Reading a Designed Binder Against a GNAT Family N-Acetyltransferase, One Mutation at a Time

The surface that the binder covers is a patchwork: a basic stretch rich in arginine, a few acidic side chains on neighbouring strands, an exposed tryptophan, and loops that offer proline and phenylalanine. It belongs to a GNAT family N-acetyltransferase from Acetobacteraceae, or perhaps to one domain of it. Enzymes of this family move an acetyl group from acetyl-CoA onto an acceptor molecule. The binder is a small protein of 76 residues, and two of its helices make the contacts.

Target sequence: MGQAEIRFRPATEADFEYILDLSIRTMRAHLERIGRFDPERRRARMRQHLDAGSLHVIAREGATIGCCGLYDRGPHMELHSVFLEPALQGRGLGAEVFAALREAHPGRAWWIEVLKESPARRFWERQGFVLTGDAPFDWILERAPTA

Starting binder sequence: MFKDSESREERIAEFRHRLRHLMENLNDDIYDLKKAYKKKRKKKSGKSGKRLKKILALIAYEIRKIVKLIKEFLSA

Predicted complex (target, then binder):
């Protein structure tokens, strides 16, 4: 058992309701402020992510700390649904999680879409992402491969 | 968004990725349009009509982005 080690495992059906609930707990207030919260639509989208095999559970020292989603798009890794338990936030955990993702996928470029209403853009910019595009409700950020 | 240094295969993959993403956004807004249209038929309120107009504007914007993406891909 690796102490302080962050581990990823593919999510299964048993994880679905946890991941969906975590996503809603994280995003509901932001989405409601712009009139875009729809729980049935969120469930359907998260179902698509699970069926595609993109969702992962994040554990630290055997305890679940959150989830993330990954797609290998060829030129880059698309990161989505990065949600950490609120009680664990604010202690650099997000940076540790992304460092672990980079170690698992060395030499890759990264792509993420973040809701404009949420504060997530600043976090990702600190991880080396830069703004490359936008949509009505989302920023598009990309990170070049590290040598 | 298509870089000169990318191989043909990389450009096609990036095009597919970005198109899929735009289509997902469009599908979400079409879902919202159907929902808002049902509410307008029930209430005939000015708020329902205003919401429909906003959603239609979003759909129009997303279609323009899809067209722009196609043009960028074809010009590369």

In the starting model, helix 1 does most of the work. Its His17, Arg20 and His21 lie over the target's Arg73, His76, Glu78, Trp111 and Glu113, while its acidic residues Asp28, Asp29 and Asp32 face the target's Arg36, Arg41 and Arg45. Helix 2 adds Leu58 and Tyr61 against the target's Pro136, and Lys65 near Asp134.

Each mutant below changes the running best, meaning the best design so far, and replaces it only if it is predicted to bind better. All the structures are modelled, and every gain, loss or tie is a computed estimate, not a measurement.

Problem: His17 sits in the binder's helix 1. Following His17Phe, how does the binder compare with the running best in its predicted binding to the target?

Solution: It is predicted to bind far better, and it becomes the running best. His17 packs on the target's Arg73, His76, Glu78 and Trp111, with hydrogen bonds to His76 and Glu78. Phe17 gives up those hydrogen bonds and the contact with Glu78, but still packs on Arg73, His76 and Trp111 and adds Pro75. A likely reason is that a nonpolar aromatic ring suits this patch better than a polar one. Elsewhere, the binder's Arg18 gains a salt bridge with the target's Glu142, while Asp29 loses its salt bridge with Arg36.

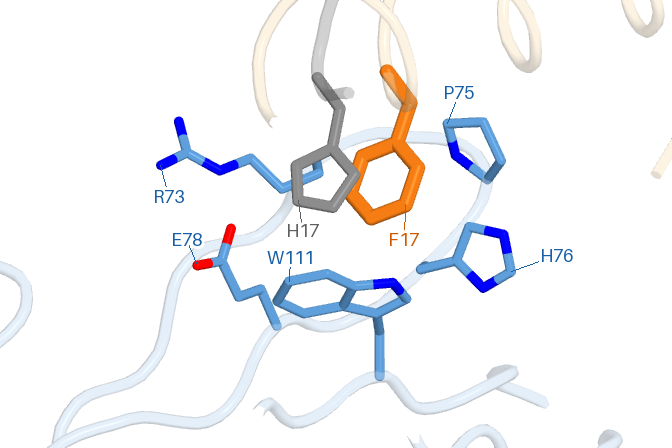
Close-up of His17Phe, with the old side chain in gray, the new one in orange and the target's Arg73, Pro75, His76, Glu78 and Trp111 in blue. The close-ups each come from a single predicted structure, whose polar contacts are dashed; the text follows the consensus of the predictions, so the two can differ.

Problem: Asp32 lies further along helix 1. Assuming the Asp32Pro mutant were built, would it be expected to beat the running best at binding the target?

Solution: Probably not; it is predicted to fall far short, so the running best keeps Asp32. There, Asp32 forms salt bridges with the target's Arg36 and Arg41, although it also sits near the like-charged Asp38. For the proline mutant the model reaches no pose it can trust, so no new contacts can be read. Proline tends to break helices, and damage to helix 1 is the likeliest cause.

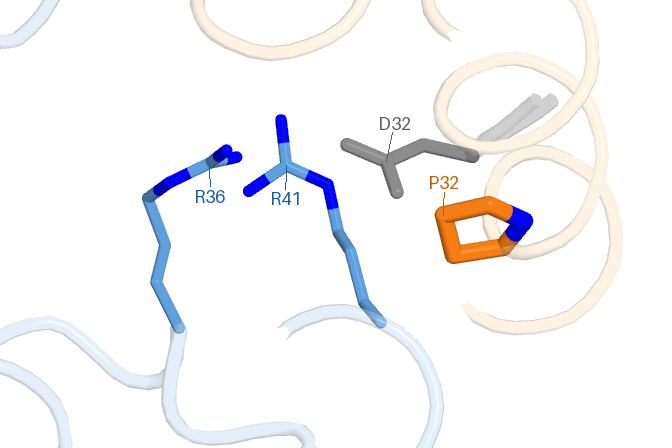
Close-up of Asp32Pro, with the target's Arg36 and Arg41.

Problem: Tyr61 is on helix 2. How would Tyr61Arg be expected to change the interaction with the target?

Solution: It is predicted to strengthen it, by a plain margin, and the mutant becomes the running best. Tyr61 packs on the target's Pro136. Arg61 leaves that proline and forms a salt bridge with Asp134, at the price of sitting near the like-charged Lys116. Other contacts shift too: the binder's Lys65 gains a salt bridge with Asp134, and Asp28 gains one with Arg41. The added charge pairing may help, but the contacts alone do not show how much of the gain comes from Arg61 itself.

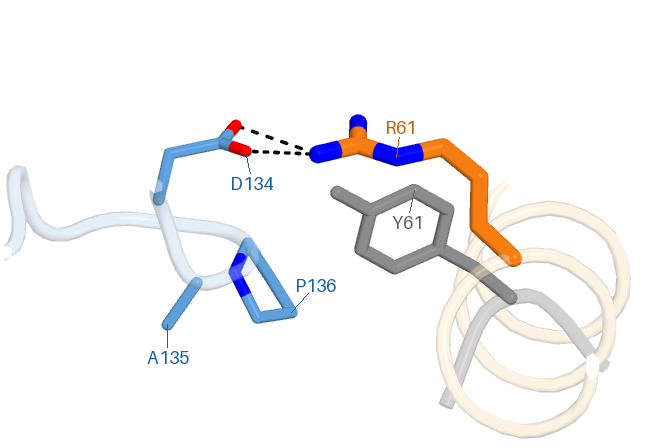
Close-up of Tyr61Arg, with the target's Asp134, Ala135 and Pro136.

Problem: His21 is one helical turn beyond Phe17. Claim: the His21Ser mutant and the running best are predicted to bind the target about equally. True or false?

Solution: False; the mutant is predicted to bind far worse, and His21 stays. His21 packs on the target's Trp111, Glu113 and Ile140 and hydrogen-bonds to Glu113. With Ser21 the model finds no reliable pose. Serine is polar but small and has no ring, so it probably cannot fill the space that histidine occupies.

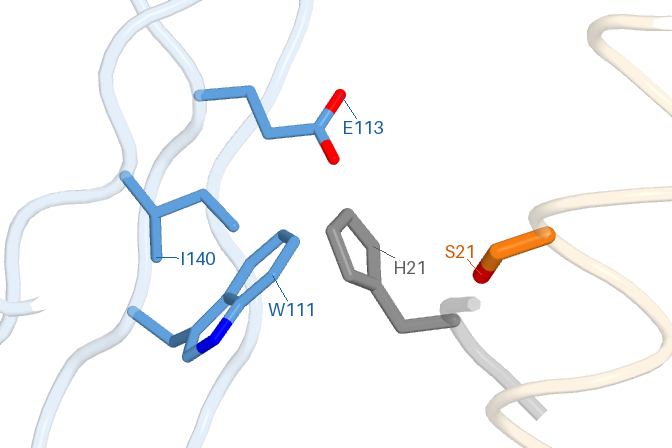
Close-up of His21Ser, with the target's Trp111, Glu113 and Ile140.

Problem: Asp28 belongs to the acidic stretch of helix 1. Following Asp28Leu, how does the binder compare with the running best in its predicted binding to the target?

Solution: It is predicted to bind far worse, and Asp28 is kept. This aspartate makes salt bridges with the target's Arg41 and Arg45. Leucine carries no charge to pair with them, and the mutant has no trustworthy modelled pose. The simplest inference is that losing a negative charge among arginines is costly.

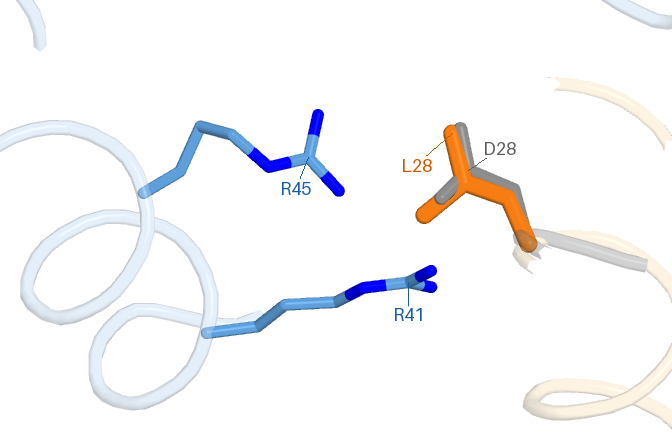
Close-up of Asp28Leu, the mutant laid onto the earlier design's pose, with the target's Arg41 and Arg45.

Problem: Glu62 is next to Arg61 on helix 2. Assuming the Glu62Val mutant were built, would it be expected to beat the running best at binding the target?

Solution: Probably not; the two are predicted to be about even, and the running best keeps Glu62. Glu62 packs on the target's Pro136, whereas Val62 holds no steady contact. The binder's Leu58 also stops packing on Phe137, yet the prediction hardly moves. This contact therefore seems to contribute little.

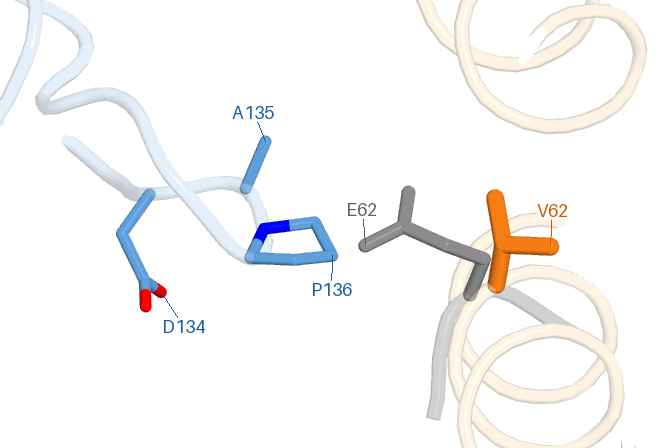
Close-up of Glu62Val, with the target's Asp134, Ala135 and Pro136.

Problem: Arg20 is on helix 1, beside His21. How would Arg20Tyr be expected to change the interaction with the target?

Solution: It is predicted to weaken it, and Arg20 remains. Arg20 packs on the target's Arg73 despite their like charges, and forms a salt bridge with Glu78. Tyr20 still packs on Arg73 and gains a hydrogen bond to it, but the salt bridge is gone. Since tyrosine has no positive charge to offer Glu78, that loss is a plausible reason.

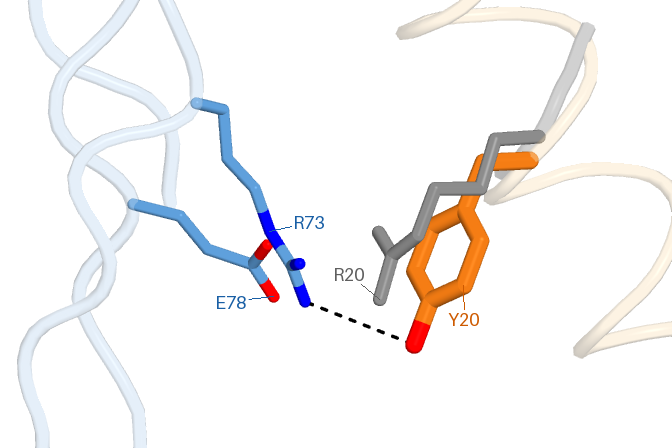
Close-up of Arg20Tyr, with the target's Arg73 and Glu78.

Problem: Ala13 is near the start of the contacting part of helix 1. Claim: the Ala13Ser mutant and the running best are predicted to bind the target about equally. True or false?

Solution: False; the mutant is predicted to bind far worse, and Ala13 stays. Both alanine and serine pack on the target's Pro75, so the direct contact survives. Elsewhere, the binder's Asp28 loses its salt bridge with Arg41, while Tyr31 gains packing on Asp38. Serine's added polar group may suit the spot beside proline less well, but the contacts do not explain so large a drop.

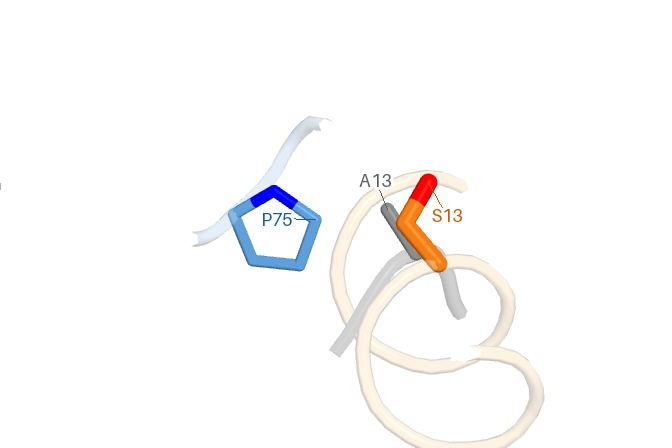
Close-up of Ala13Ser, with the target's Pro75.

Problem: Arg61 is the residue that Tyr61Arg brought into helix 2. Following Arg61Lys, how does the binder compare with the running best in its predicted binding to the target?

Solution: It is predicted to bind comparably, so the running best keeps Arg61. Arg61 has a salt bridge with the target's Asp134 and lies near the like-charged Lys116. Lys61 keeps the salt bridge and is no longer listed close to Lys116. Both side chains are long and positive, which fits the near tie.

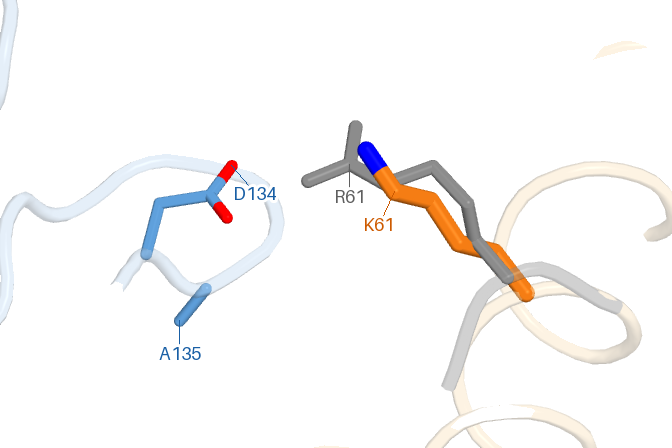
Close-up of Arg61Lys, with the target's Asp134 and Ala135.

Problem: His21 comes up again, now with a larger polar replacement. Assuming the His21Gln mutant were built, would it be expected to beat the running best at binding the target?

Solution: Probably not; it is predicted to fall far short, and His21 is kept. The contacts at stake are the packing on the target's Trp111, Glu113 and Ile140 and the hydrogen bond to Glu113. Glutamine can form hydrogen bonds, but the model gives no dependable pose for it. Like serine, it lacks an aromatic ring, which suggests that the ring matters here as well as the polarity.

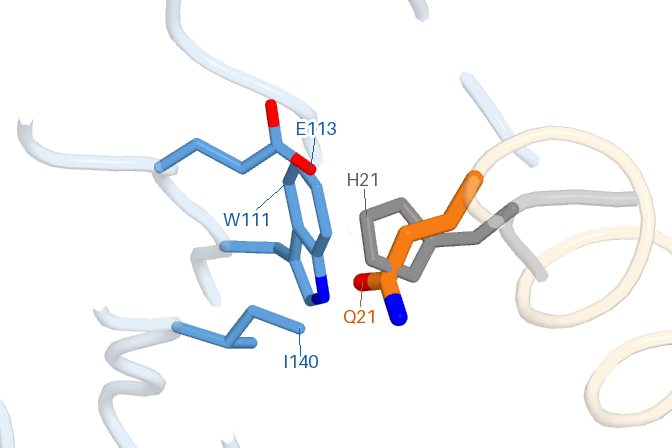
Close-up of His21Gln, with the target's Trp111, Glu113 and Ile140.

Problem: Asp29 is directly after Asp28 on helix 1. How would Asp29Leu be expected to change the interaction with the target?

Solution: It is predicted to strengthen it, by a plain margin, and the mutant becomes the running best. In the design it replaces, Asp29 only grazes the target's Pro136, while Leu29 packs on it. A nonpolar side chain is a natural partner for proline, so this is a reasonable explanation. The binder's Asp28 also gains a salt bridge with Arg36, and Tyr31 now packs on Asp38, so the gain may not be due to Leu29's own contact alone.

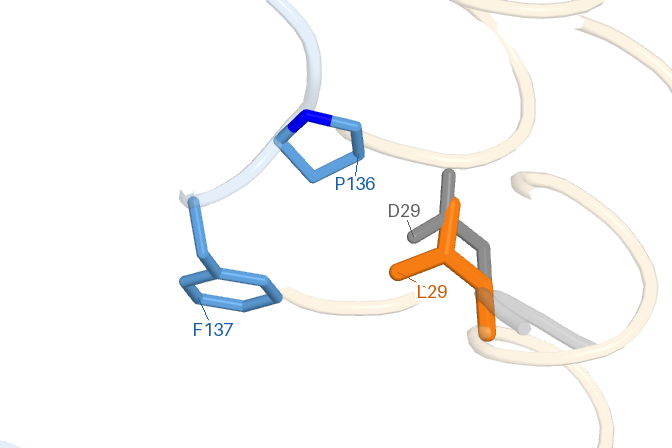
Close-up of Asp29Leu, with the target's Pro136 and Phe137.

Problem: Asp32 returns with a bulky aromatic replacement. Claim: the Asp32Trp mutant and the running best are predicted to bind the target about equally. True or false?

Solution: True, about equally, and the running best keeps Asp32. The aspartate's salt bridges with the target's Arg36 and Arg41 give way to Trp32 packing on Arg36. Other changes go both ways: Leu29 adds packing on Phe137 and Arg18 a hydrogen bond to His76, while Asp28 loses its salt bridge with Arg36 and its backbone hydrogen bond to Arg41. The new packing may offset the lost charge pairing. The tie also supports the view that proline fails here because of the helix, not merely because the acid is gone.

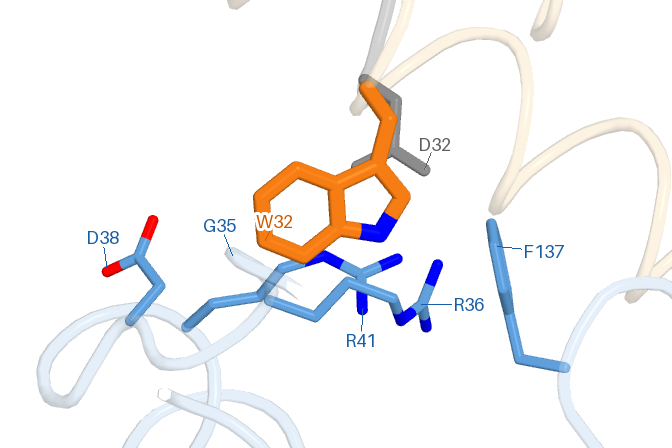
Close-up of Asp32Trp, with the target's Gly35, Arg36, Asp38, Arg41 and Phe137.

Problem: Phe17 can be turned back into the original histidine, now alongside Arg61 and Leu29. Following Phe17His, how does the binder compare with the running best in its predicted binding to the target?

Solution: It is predicted to bind worse, and Phe17 stays. Both side chains pack on the target's Arg73, His76 and Trp111, and His17 even adds a hydrogen bond to Trp111. That does not rescue it, which again suggests that a nonpolar ring fits this patch better. The mutant also loses the salt bridges from the binder's Arg18 to Glu142 and from Asp28 to Arg36, which may add to the drop.

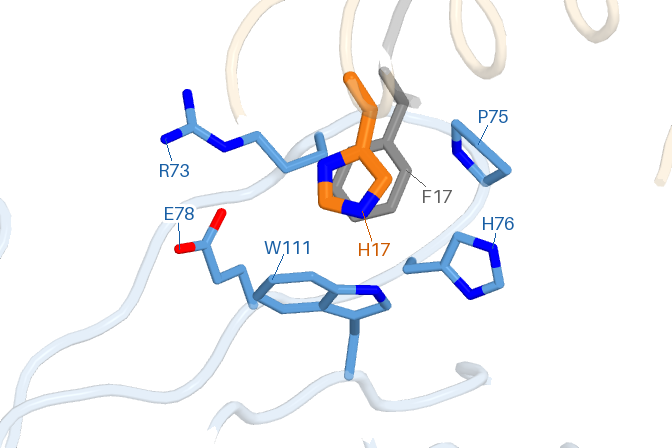
Close-up of Phe17His, with the target's Arg73, Pro75, His76, Glu78 and Trp111.

Problem: Glu62 is changed once more, this time to a small polar residue. Assuming the Glu62Thr mutant were built, would it be expected to beat the running best at binding the target?

Solution: Probably not; they are predicted to be about even, and Glu62 is retained. Glu62 packs on the target's Pro136, and Thr62 has only a marginal contact with it. As with valine, shrinking the side chain costs little, so the position appears tolerant.

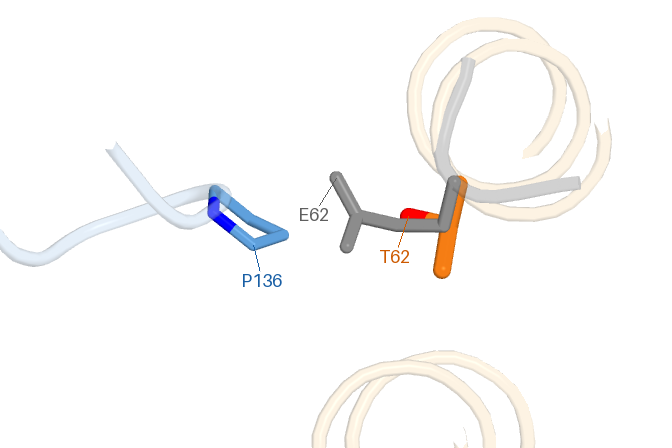
Close-up of Glu62Thr, with the target's Pro136.

Problem: Ser48 is on helix 2, away from the residues discussed so far. How would Ser48Ile be expected to change the interaction with the target?

Solution: It likely wouldn't change it; the prediction is about the same, and Ser48 stays. Neither serine nor isoleucine has a steady contact with the target, which fits the lack of effect.

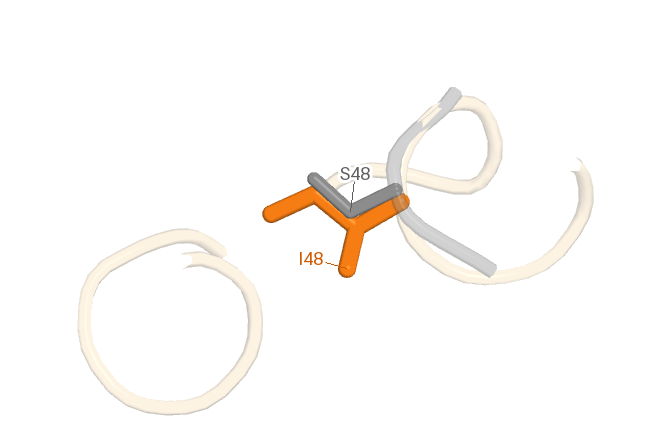
Close-up of Ser48Ile, where no target residue is close enough to be drawn.

Problem: Arg8 is near the beginning of helix 1. Claim: the Arg8Lys mutant and the running best are predicted to bind the target about equally. True or false?

Solution: True, about equally, and Arg8 is kept. Neither side chain steadily touches the target, and the mutation preserves the positive charge, so little reason for a change is visible.

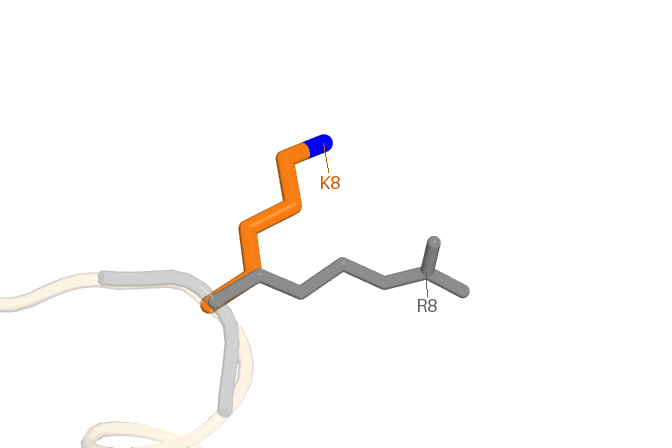
Close-up of Arg8Lys, where no target residue is close enough to be drawn.

Problem: Arg61 is now replaced by a large aromatic residue. Following Arg61Trp, how does the binder compare with the running best in its predicted binding to the target?

Solution: It is predicted to bind comparably, and the running best keeps Arg61. The salt bridge with the target's Asp134 disappears, as does the nearness to Lys116, and Trp61 makes no steady contact of its own. The salt bridge from this position therefore seems dispensable, and the contacts do not say why tryptophan keeps pace.

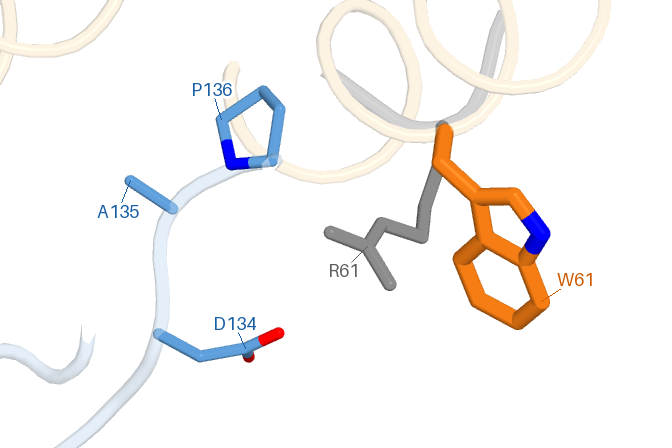
Close-up of Arg61Trp, with the target's Asp134, Ala135 and Pro136.

The overall best design carries His17Phe, Tyr61Arg and Asp29Leu together. It is predicted to bind far better than the starting binder, and its interface is modelled with confidence.

Final binder sequence: MFKDSESREERIAEFRFRLRHLMENLNDLIYDLKKAYKKKRKKKSGKSGKRLKKILALIAREIRKIVKLIKEFLSA

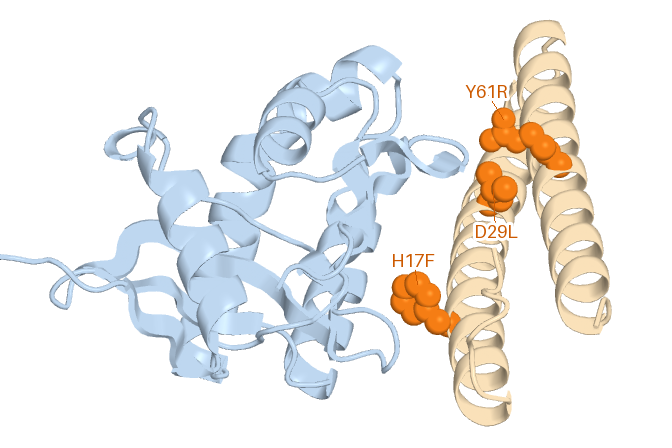
The whole final complex, with the target in pale blue, the binder in pale orange and the side chains that differ from the start as orange spheres.

What does this target want from a binder? The predictions favor a helix 1 that matches each part of the surface in turn. Beside the target's Arg73, His76 and Trp111, position 17 favors phenylalanine over histidine. Position 21 favors histidine, which combines a ring with a hydrogen bond to Glu113; serine and glutamine both fare far worse. Position 13 favors alanine over serine, for reasons the contacts leave open. Arginine is preferred to tyrosine at position 20, though its salt bridge with Glu78 does not appear in the final model, so the reason remains tentative.

Facing the target's Arg36, Arg41 and Arg45, position 28 calls for an acid, and leucine there is predicted to be very costly. Its neighbour at 29 does better as leucine, against Pro136. Position 32 accepts either aspartate or tryptophan but not proline, which is best avoided within this helix.

Helix 2 looks more forgiving. At position 61, arginine improves on tyrosine, yet lysine and tryptophan match arginine, so a positive charge is a reasonable choice but not a proven need. Position 62 tolerates valine and threonine, and the single mutations at 8 and 48, away from the target, change little. Leu58 and Lys65 touch Pro136, Phe137 and Asp134 in the final model, but neither is mutated here, so their importance remains untested.